User: The target is a plasmid mobilization protein from Endozoicomonas ascidiicola, possibly just one domain: MEKNRITQIQIRATHDEKNEFQNAAKAFNLNISEYIRTLHEKKELPPPPSEVECKQLAALSHIGNLFNELIHLMRTGTIPETTDIALLVEAIGLFTKYMESRR

The starting design is an 85-residue minibinder: GGKSYAAAQAFIRKRQIEAADKFLGELQGPVEEIEKLSKSLTGADPDEAKKIEAKLRPLFKQLETKYEPAKESEALKPFFSGPSQ

In silico complex, binder last:
């Protein structure tokens, strides 16, 4: 609960206009309020990531977390456990699989 | 044009993923060697474990050497920032 929005804006719309706003917001995984605020900020929305891109981004975030953990352990003088190394190798393998045809 | 900006942002995202792929590809050799050596620690006697650990330390140093500039790279920084600090 970070921002305290205590007022509202009401907009009259035709049935078709409401459907168009709802569909546009849904395509960006936004509710209508978020969509309108984004447009007001003069930000152009990038297209939503594809299913493959979502998997690539999730795998990269996971790899980054595992790298951070490994480097931290090494800096404290600890050799990472075999299971931690295996998790990193598995995560890189999944990312490589999602990059597939180019390999 | 709004659509031109959206296309540029989608292109930037694709370039970031490709930069990450290149980065991980450069680490594939060291990571594979680390995995082999780490598996060898299982069941190793203390003398052999010391030898394996001595081989592991410079390989981990290679990862750290690549990791530090990646954290500062605009393309790779988001992947290493993590949700918690």
């Amino acid at each position: 609960m970070e921002k305290n929005r205590i007022t509202q804006i009401q907009i009259r719309a035709t049935h078709d206009e409401k459907n168009e706003f709802q569909n546009a917001a849904k395509a960006f995984n936004l509710n209508i309020s978020e969509y309108i605020r984004t447009l007001h900020e003069k930000k152009e929305l990038p297209p939503p990531p594809s299913e493959v891109e979502c998997k690539q981004l999730a795998a990269l975030s996971h790899i980054g977390n595992l790298f951070n953990e490994l480097i931290h352990l090494m800096r404290t003088g600890t050799i990472p456990e075999t299971t931690d190394i295996a998790l990193l190798v598995e995560a890189i393998g999944l990312f490589t699989k999602y990059m597939e045809s180019r390999r | 044009g709004g659509k031109s900006y959206a296309a540029a942002q989608a292109f930037i995202r694709k370039r970031q993923i490709e930069a990450a792929d290149k980065f991980l590809g450069e680490l594939q050799g060291p990571v594979e060697e680390i995995e082999k050596l780490s598996k060898s620690l299982t069941g190793a006697d203390p003398d052999e474990a010391k030898k394996i650990e001595a081989k592991l330390r410079p390989l981990f140093k290679q990862l750290e050497t690549k990791y530090e500039p990646a954290k500062e790279s605009e393309a790779l920084k988001p992947f290493f920032s993590g949700p918690s600090q």

Where do they meet?

Advisor: The binder's first helix runs from the target's E44–P49 loop across a largely hydrophobic helical surface that includes L57, L60, F67, I85, I92 and F95. Its second helix lies against target I71, M74 and I79, and its loop residues F79 and F80 reach target L60 and F67. All structures and outcomes here are computational predictions, untested by experiment.

User: With that as the working design, what does D21P/F60I do to the binder?

Advisor: Predicted affinity falls sharply. P21 still touches target F95 and M99, but proline lacks a backbone NH and may distort the helix. The smaller I60 keeps target M74 while losing P80 and I85, and the salt bridge from binder R13 to target E53 disappears. Either mutation could be responsible.

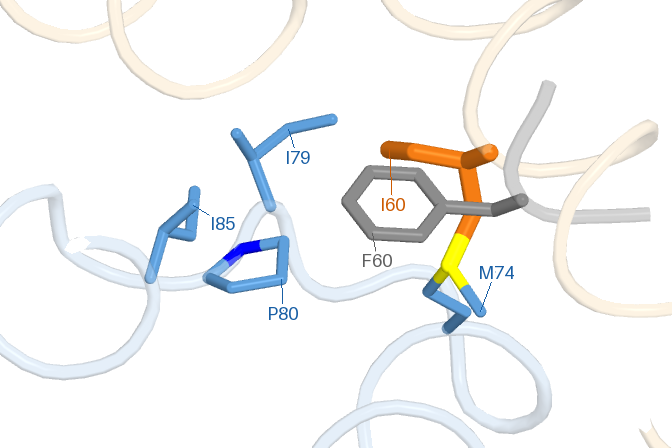
F60I near target M74, I79, P80 and I85, with the old side chain gray, the new one orange and target residues blue. Dashes in these pictures mark polar contacts in a single prediction; the text follows the consensus of the predictions, so the two can differ.

User: How about A20I/E35M?

Advisor: It scores far below the working design, with no reliable pose to inspect. Binder A20 originally sits against target L60, and E35 against V89. A branched isoleucine might crowd alanine's space, but that is only an inference.

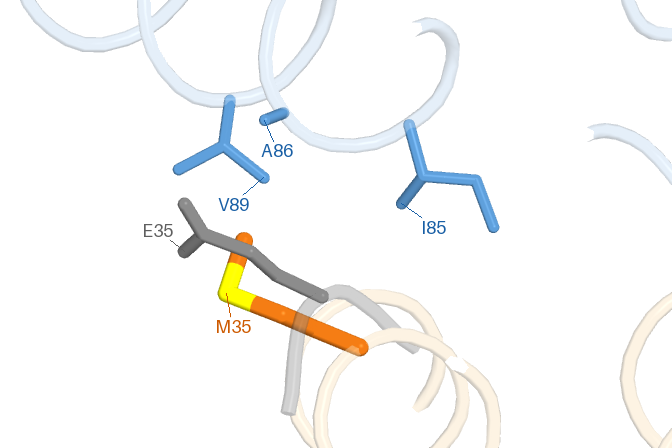
E35M beside target I85, A86 and V89.

User: What happens with Y5E/R57Q?

Advisor: Predicted binding is essentially unchanged. Binder Y5 only grazes target E44, and R57 rests on I79, while neither replacement holds a steady contact. Both original contacts appear dispensable.

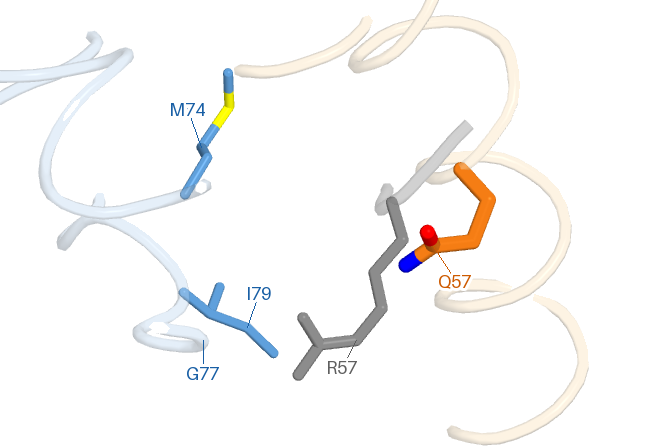
R57Q with target M74, G77 and I79.

User: And Y5E/D21F?

Advisor: Predicted binding is reduced. E5 again makes no steady contact, while F21 keeps target F95 and M99 and adds T96. Because Y5E is tolerated in the previous step, D21F is the likelier cause. Its own contacts don't explain the drop, though binder F60 loses target I85.

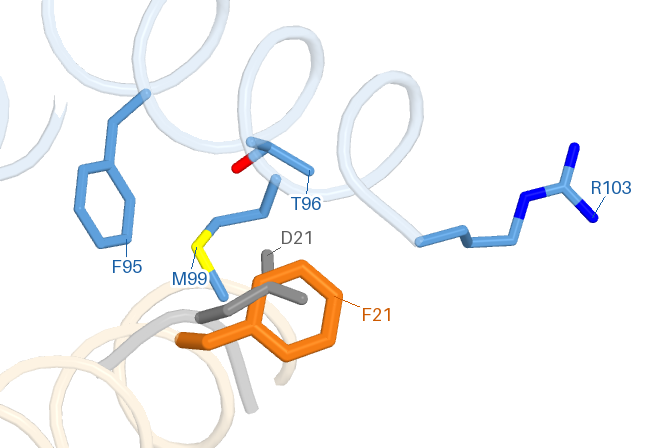
D21F among target F95, T96, M99 and R103.

User: What does L24Y/F80S do?

Advisor: It scores level with the working design. The larger Y24 keeps target I63 and I92 and trades F95 for L60 and F67. S80 gives up the phenylalanine's packing on target G64 and F67 and its backbone hydrogen bond to N68. A gain at one position might offset a loss at the other.

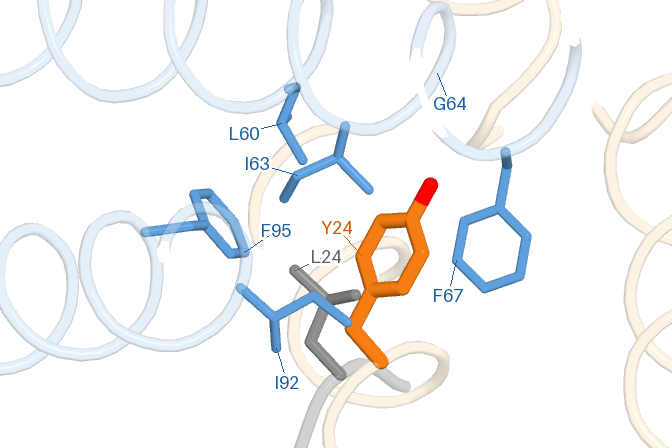
L24Y amid target L60, I63, G64, F67, I92 and F95.

User: What about G1S/I17L?

Advisor: Predicted affinity holds steady. Binder position 1 has no stable contact either way. L17 keeps target Q56, L57 and F95 while losing E53 and M99, so a similarly sized hydrophobic residue seems adequate there.

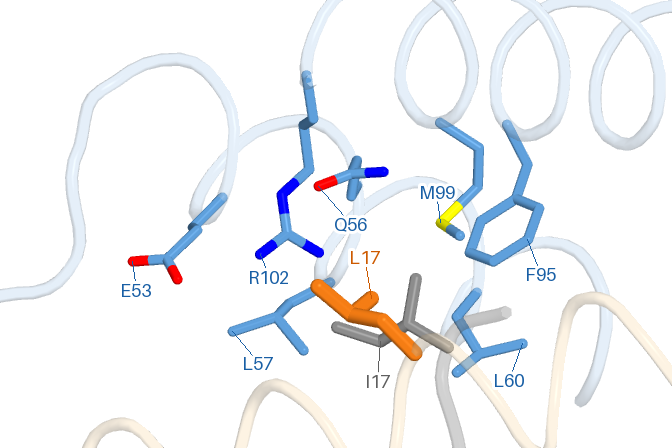
I17L with target E53, Q56, L57, L60, F95, M99 and R102.

User: And I17L/F60T?

Advisor: This pair scores below the working design. L17 keeps isoleucine's partners except target E53, whereas T60 retains M74 but loses P80 and I85. With I17L tolerated earlier, suspicion falls on F60T: in this pose, threonine probably cannot span the patch that the ring covers.

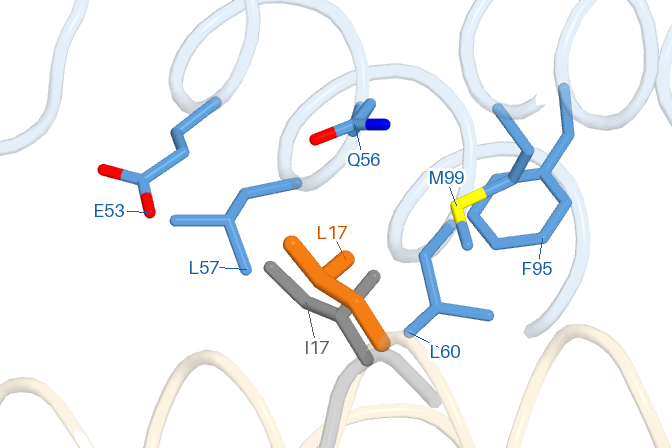
I17L beside target E53, Q56, L57, L60, F95 and M99.

User: How does A6R/F60I fare?

Advisor: Predicted affinity falls. R6 loses alanine's contact with target E44 and forms no steady salt bridge, despite the opposite charges. I60 reaches target M74 and P80 but not I85. That echoes the earlier changes to F60, although A6R may contribute.

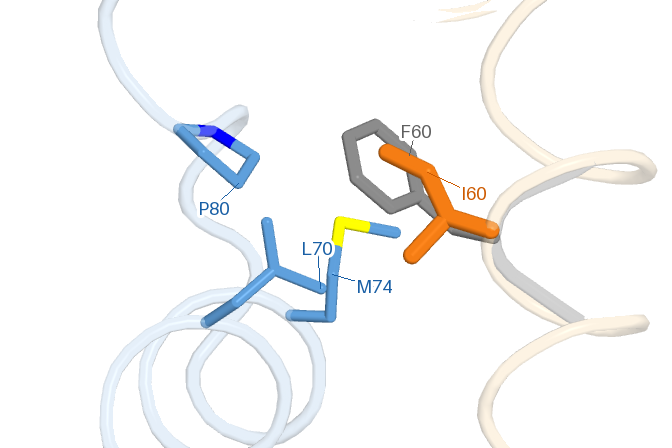
F60I near target L70, M74 and P80, with the old binder overlaid on the new pose.

User: What comes of A7F/I34L?

Advisor: Predicted binding is improved, and this becomes the working design. Binder A7 has no steady contact, but F7 lies against target K42, E44, L45 and P46, plausibly using the nonpolar surfaces of the proline and its neighbors. L34 keeps target I85 and adds L70 and M74.

Both mutations extend the packing, so neither can take sole credit. The pose also shifts, leaving binder F60 against target I71, M74 and R75.

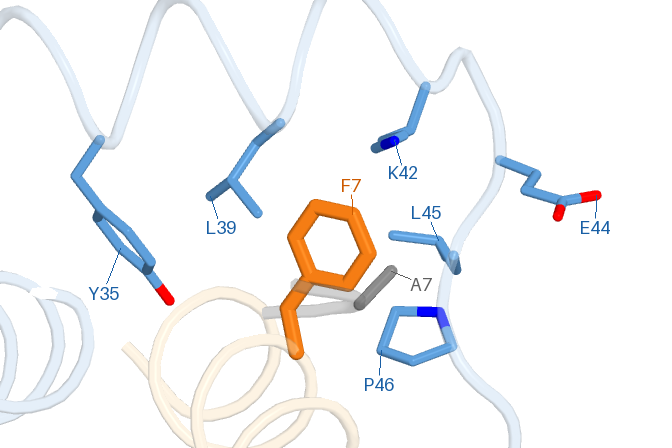
A7F by target Y35, L39, K42, E44, L45 and P46, with the old binder overlaid on the new pose.

User: From there, what does F60K/Y67H do?

Advisor: Predicted affinity rises, so both mutations join the working design. K60 loses target I71 and R75 but still lies along M74 and hydrogen-bonds to its backbone. The smaller H67 preserves tyrosine's packing on target F67 and I71 and its hydrogen bond to N68. Nearby, binder L63 gains target F67 and M74, and binder E64 gains I71.

The second helix may simply sit better, though the two effects can't be separated. The earlier losses involving F60 belong to a different pose, where its ring reaches target P80 and I85.

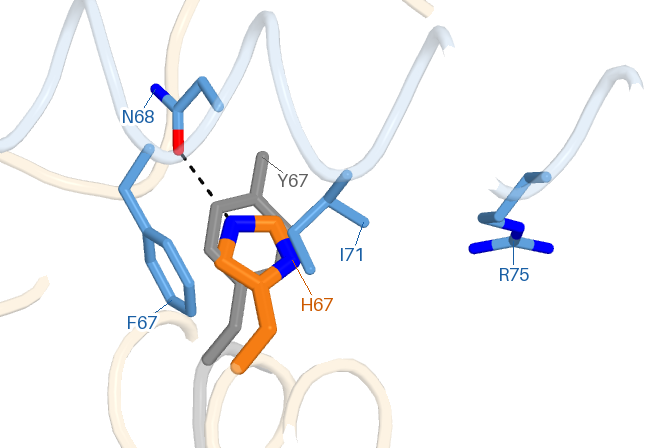
Y67H with target F67, N68, I71 and R75.

User: What about K77R/S84D?

Advisor: Predicted binding stays about the same. Both are binder loop positions without steady target contact before or after, which probably explains the indifference.

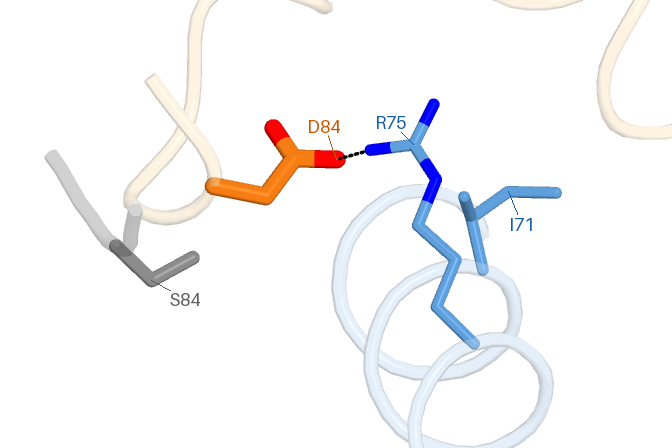
S84D and target I71 and R75, with the old binder overlaid on the new pose.

User: And V31L/K77R?

Advisor: It scores on a par with the working design. L31 touches target L88 just as valine does, and R77 again finds no steady partner. A salt bridge appears between binder D21 and target R103, without a net benefit.

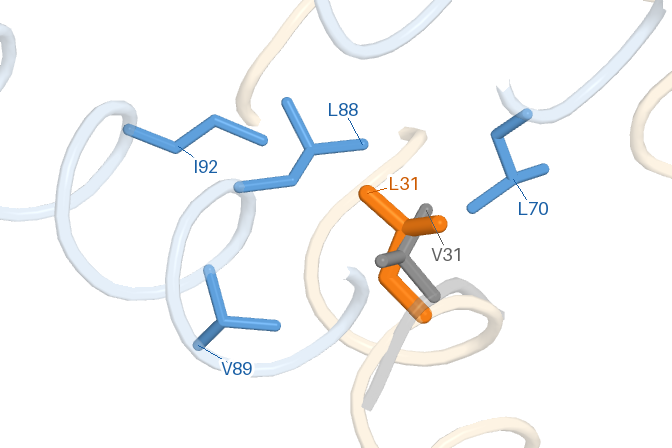
V31L near target L70, L88, V89 and I92, with the old binder overlaid on the new pose.

User: How does L24M/K60S compare?

Advisor: Predicted affinity is about unchanged. The flexible, nonpolar M24 meets the same target residues as leucine: I63, I92 and F95. S60 still touches target M74 but loses the backbone hydrogen bond, suggesting that neither this bond nor a large side chain is essential in the shifted pose.

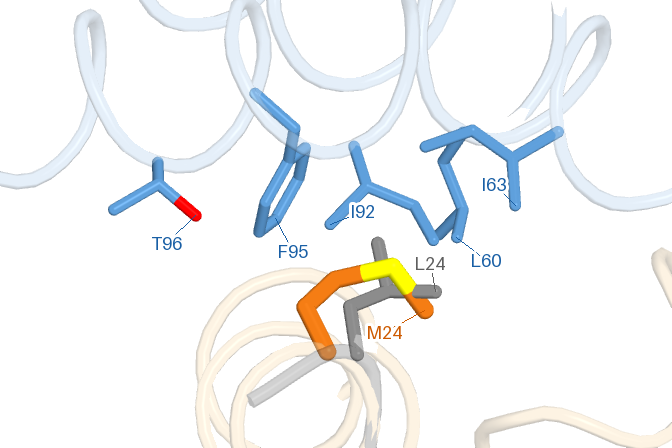
L24M among target L60, I63, I92, F95 and T96, with the old binder overlaid on the new pose.

User: What happens with L24K/E64R?

Advisor: Predicted binding is greatly reduced, and no trustworthy pose emerges. Lysine would put a charge against target I63, I92 and F95, where the uncharged tyrosine and methionine are tolerated. Binder E64 rests on target I71, and arginine there might be repelled by nearby R75. Either explanation is plausible.

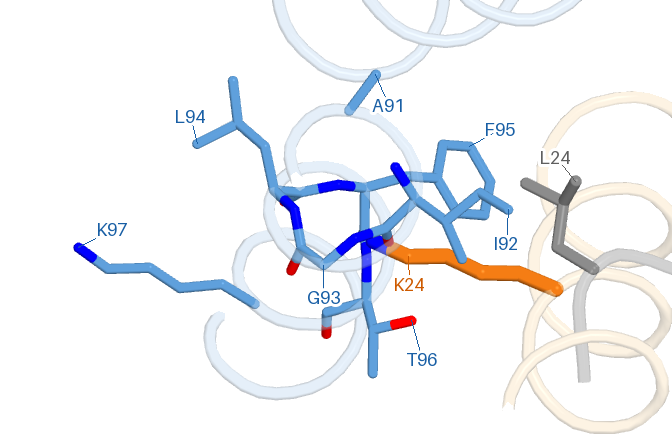
L24K with target A91, I92, G93, L94, F95, T96 and K97, the variant overlaid on the earlier design's pose.

User: And D21N/S38A?

Advisor: It scores far below the working design, and the pose shifts. N21 keeps target M99 but gives up the negative charge. A38 lacks the hydroxyl for serine's hydrogen bond to target T82 and only brushes I79, T82 and I85. That lost bond may matter, but D21 is also replaced in two earlier unfavorable steps, so the cause remains open.

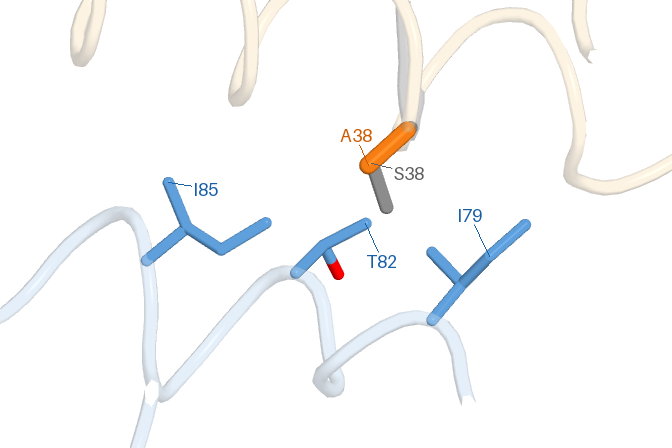
S38A by target I79, T82 and I85, with the old binder overlaid on the new pose.

User: What does R13E/K14E do?

Advisor: Predicted affinity falls steeply, leaving no dependable pose. Binder R13 lies against target P49 and L57 and forms a salt bridge with E53, so glutamate would likely turn attraction into repulsion. K14 has no steady contact, making R13E the stronger suspect, though the combined charge reversal could matter.

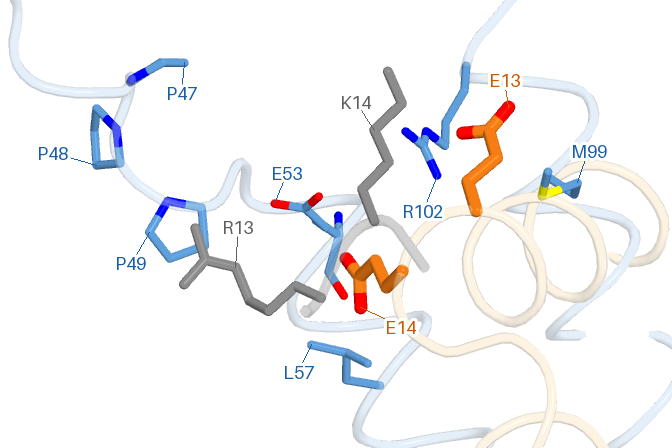
R13E/K14E near target P47, P48, P49, E53, L57, M99 and R102, with the variant overlaid on the earlier design's pose.

User: What about K39H/L41F?

Advisor: Predicted binding is effectively unchanged. H39 swaps lysine's packing on target T82 for a backbone hydrogen bond, and F41 settles on I79, which leucine only skims. These added contacts bring no clear gain, so the working design stays.

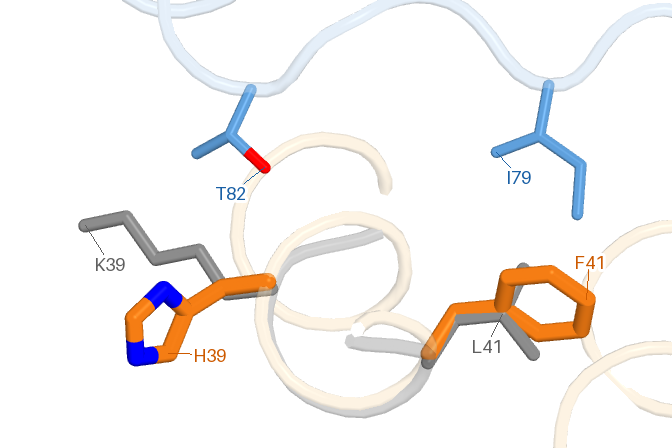
K39H/L41F beside target I79 and T82, with the old binder overlaid on the new pose.

User: Which design is best overall?

Advisor: The one carrying A7F/I34L/F60K/Y67H, which scores above the start and has a confidently predicted interface: GGKSYAFAQAFIRKRQIEAADKFLGELQGPVEELEKLSKSLTGADPDEAKKIEAKLRPLKKQLETKHEPAKESEALKPFFSGPSQ

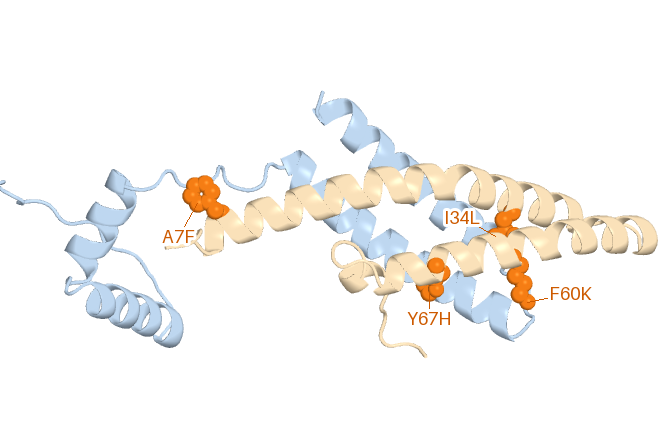
The final complex, with the target pale blue, the binder pale orange and side chains that differ from the start as orange spheres.

User: So what does this target want from a binder?

Advisor: The predictions favor a long hydrophobic stripe on the binder's first helix: an aromatic at 7 against target E44–P46, isoleucine or leucine at 17 by L57, an uncharged, largely nonpolar residue at 24 by I63 and I92, and leucine at 34 by L70 and I85. They also favor keeping R13 opposite target E53, S38 beside T82, and D21, whose role the contacts leave unclear.

On the second helix, binder L63, E64 and H67 cover target F67, I71 and M74, with H67 hydrogen-bonding to N68. Position 60 depends on the pose, apparently preferring phenylalanine in the original one and accepting lysine or serine after the shift.

The predictions argue against charge at 24, charge reversal at 13 or 64, proline within the first helix and possibly extra bulk at 20. Since every step pairs two mutations, each single-position preference remains an inference.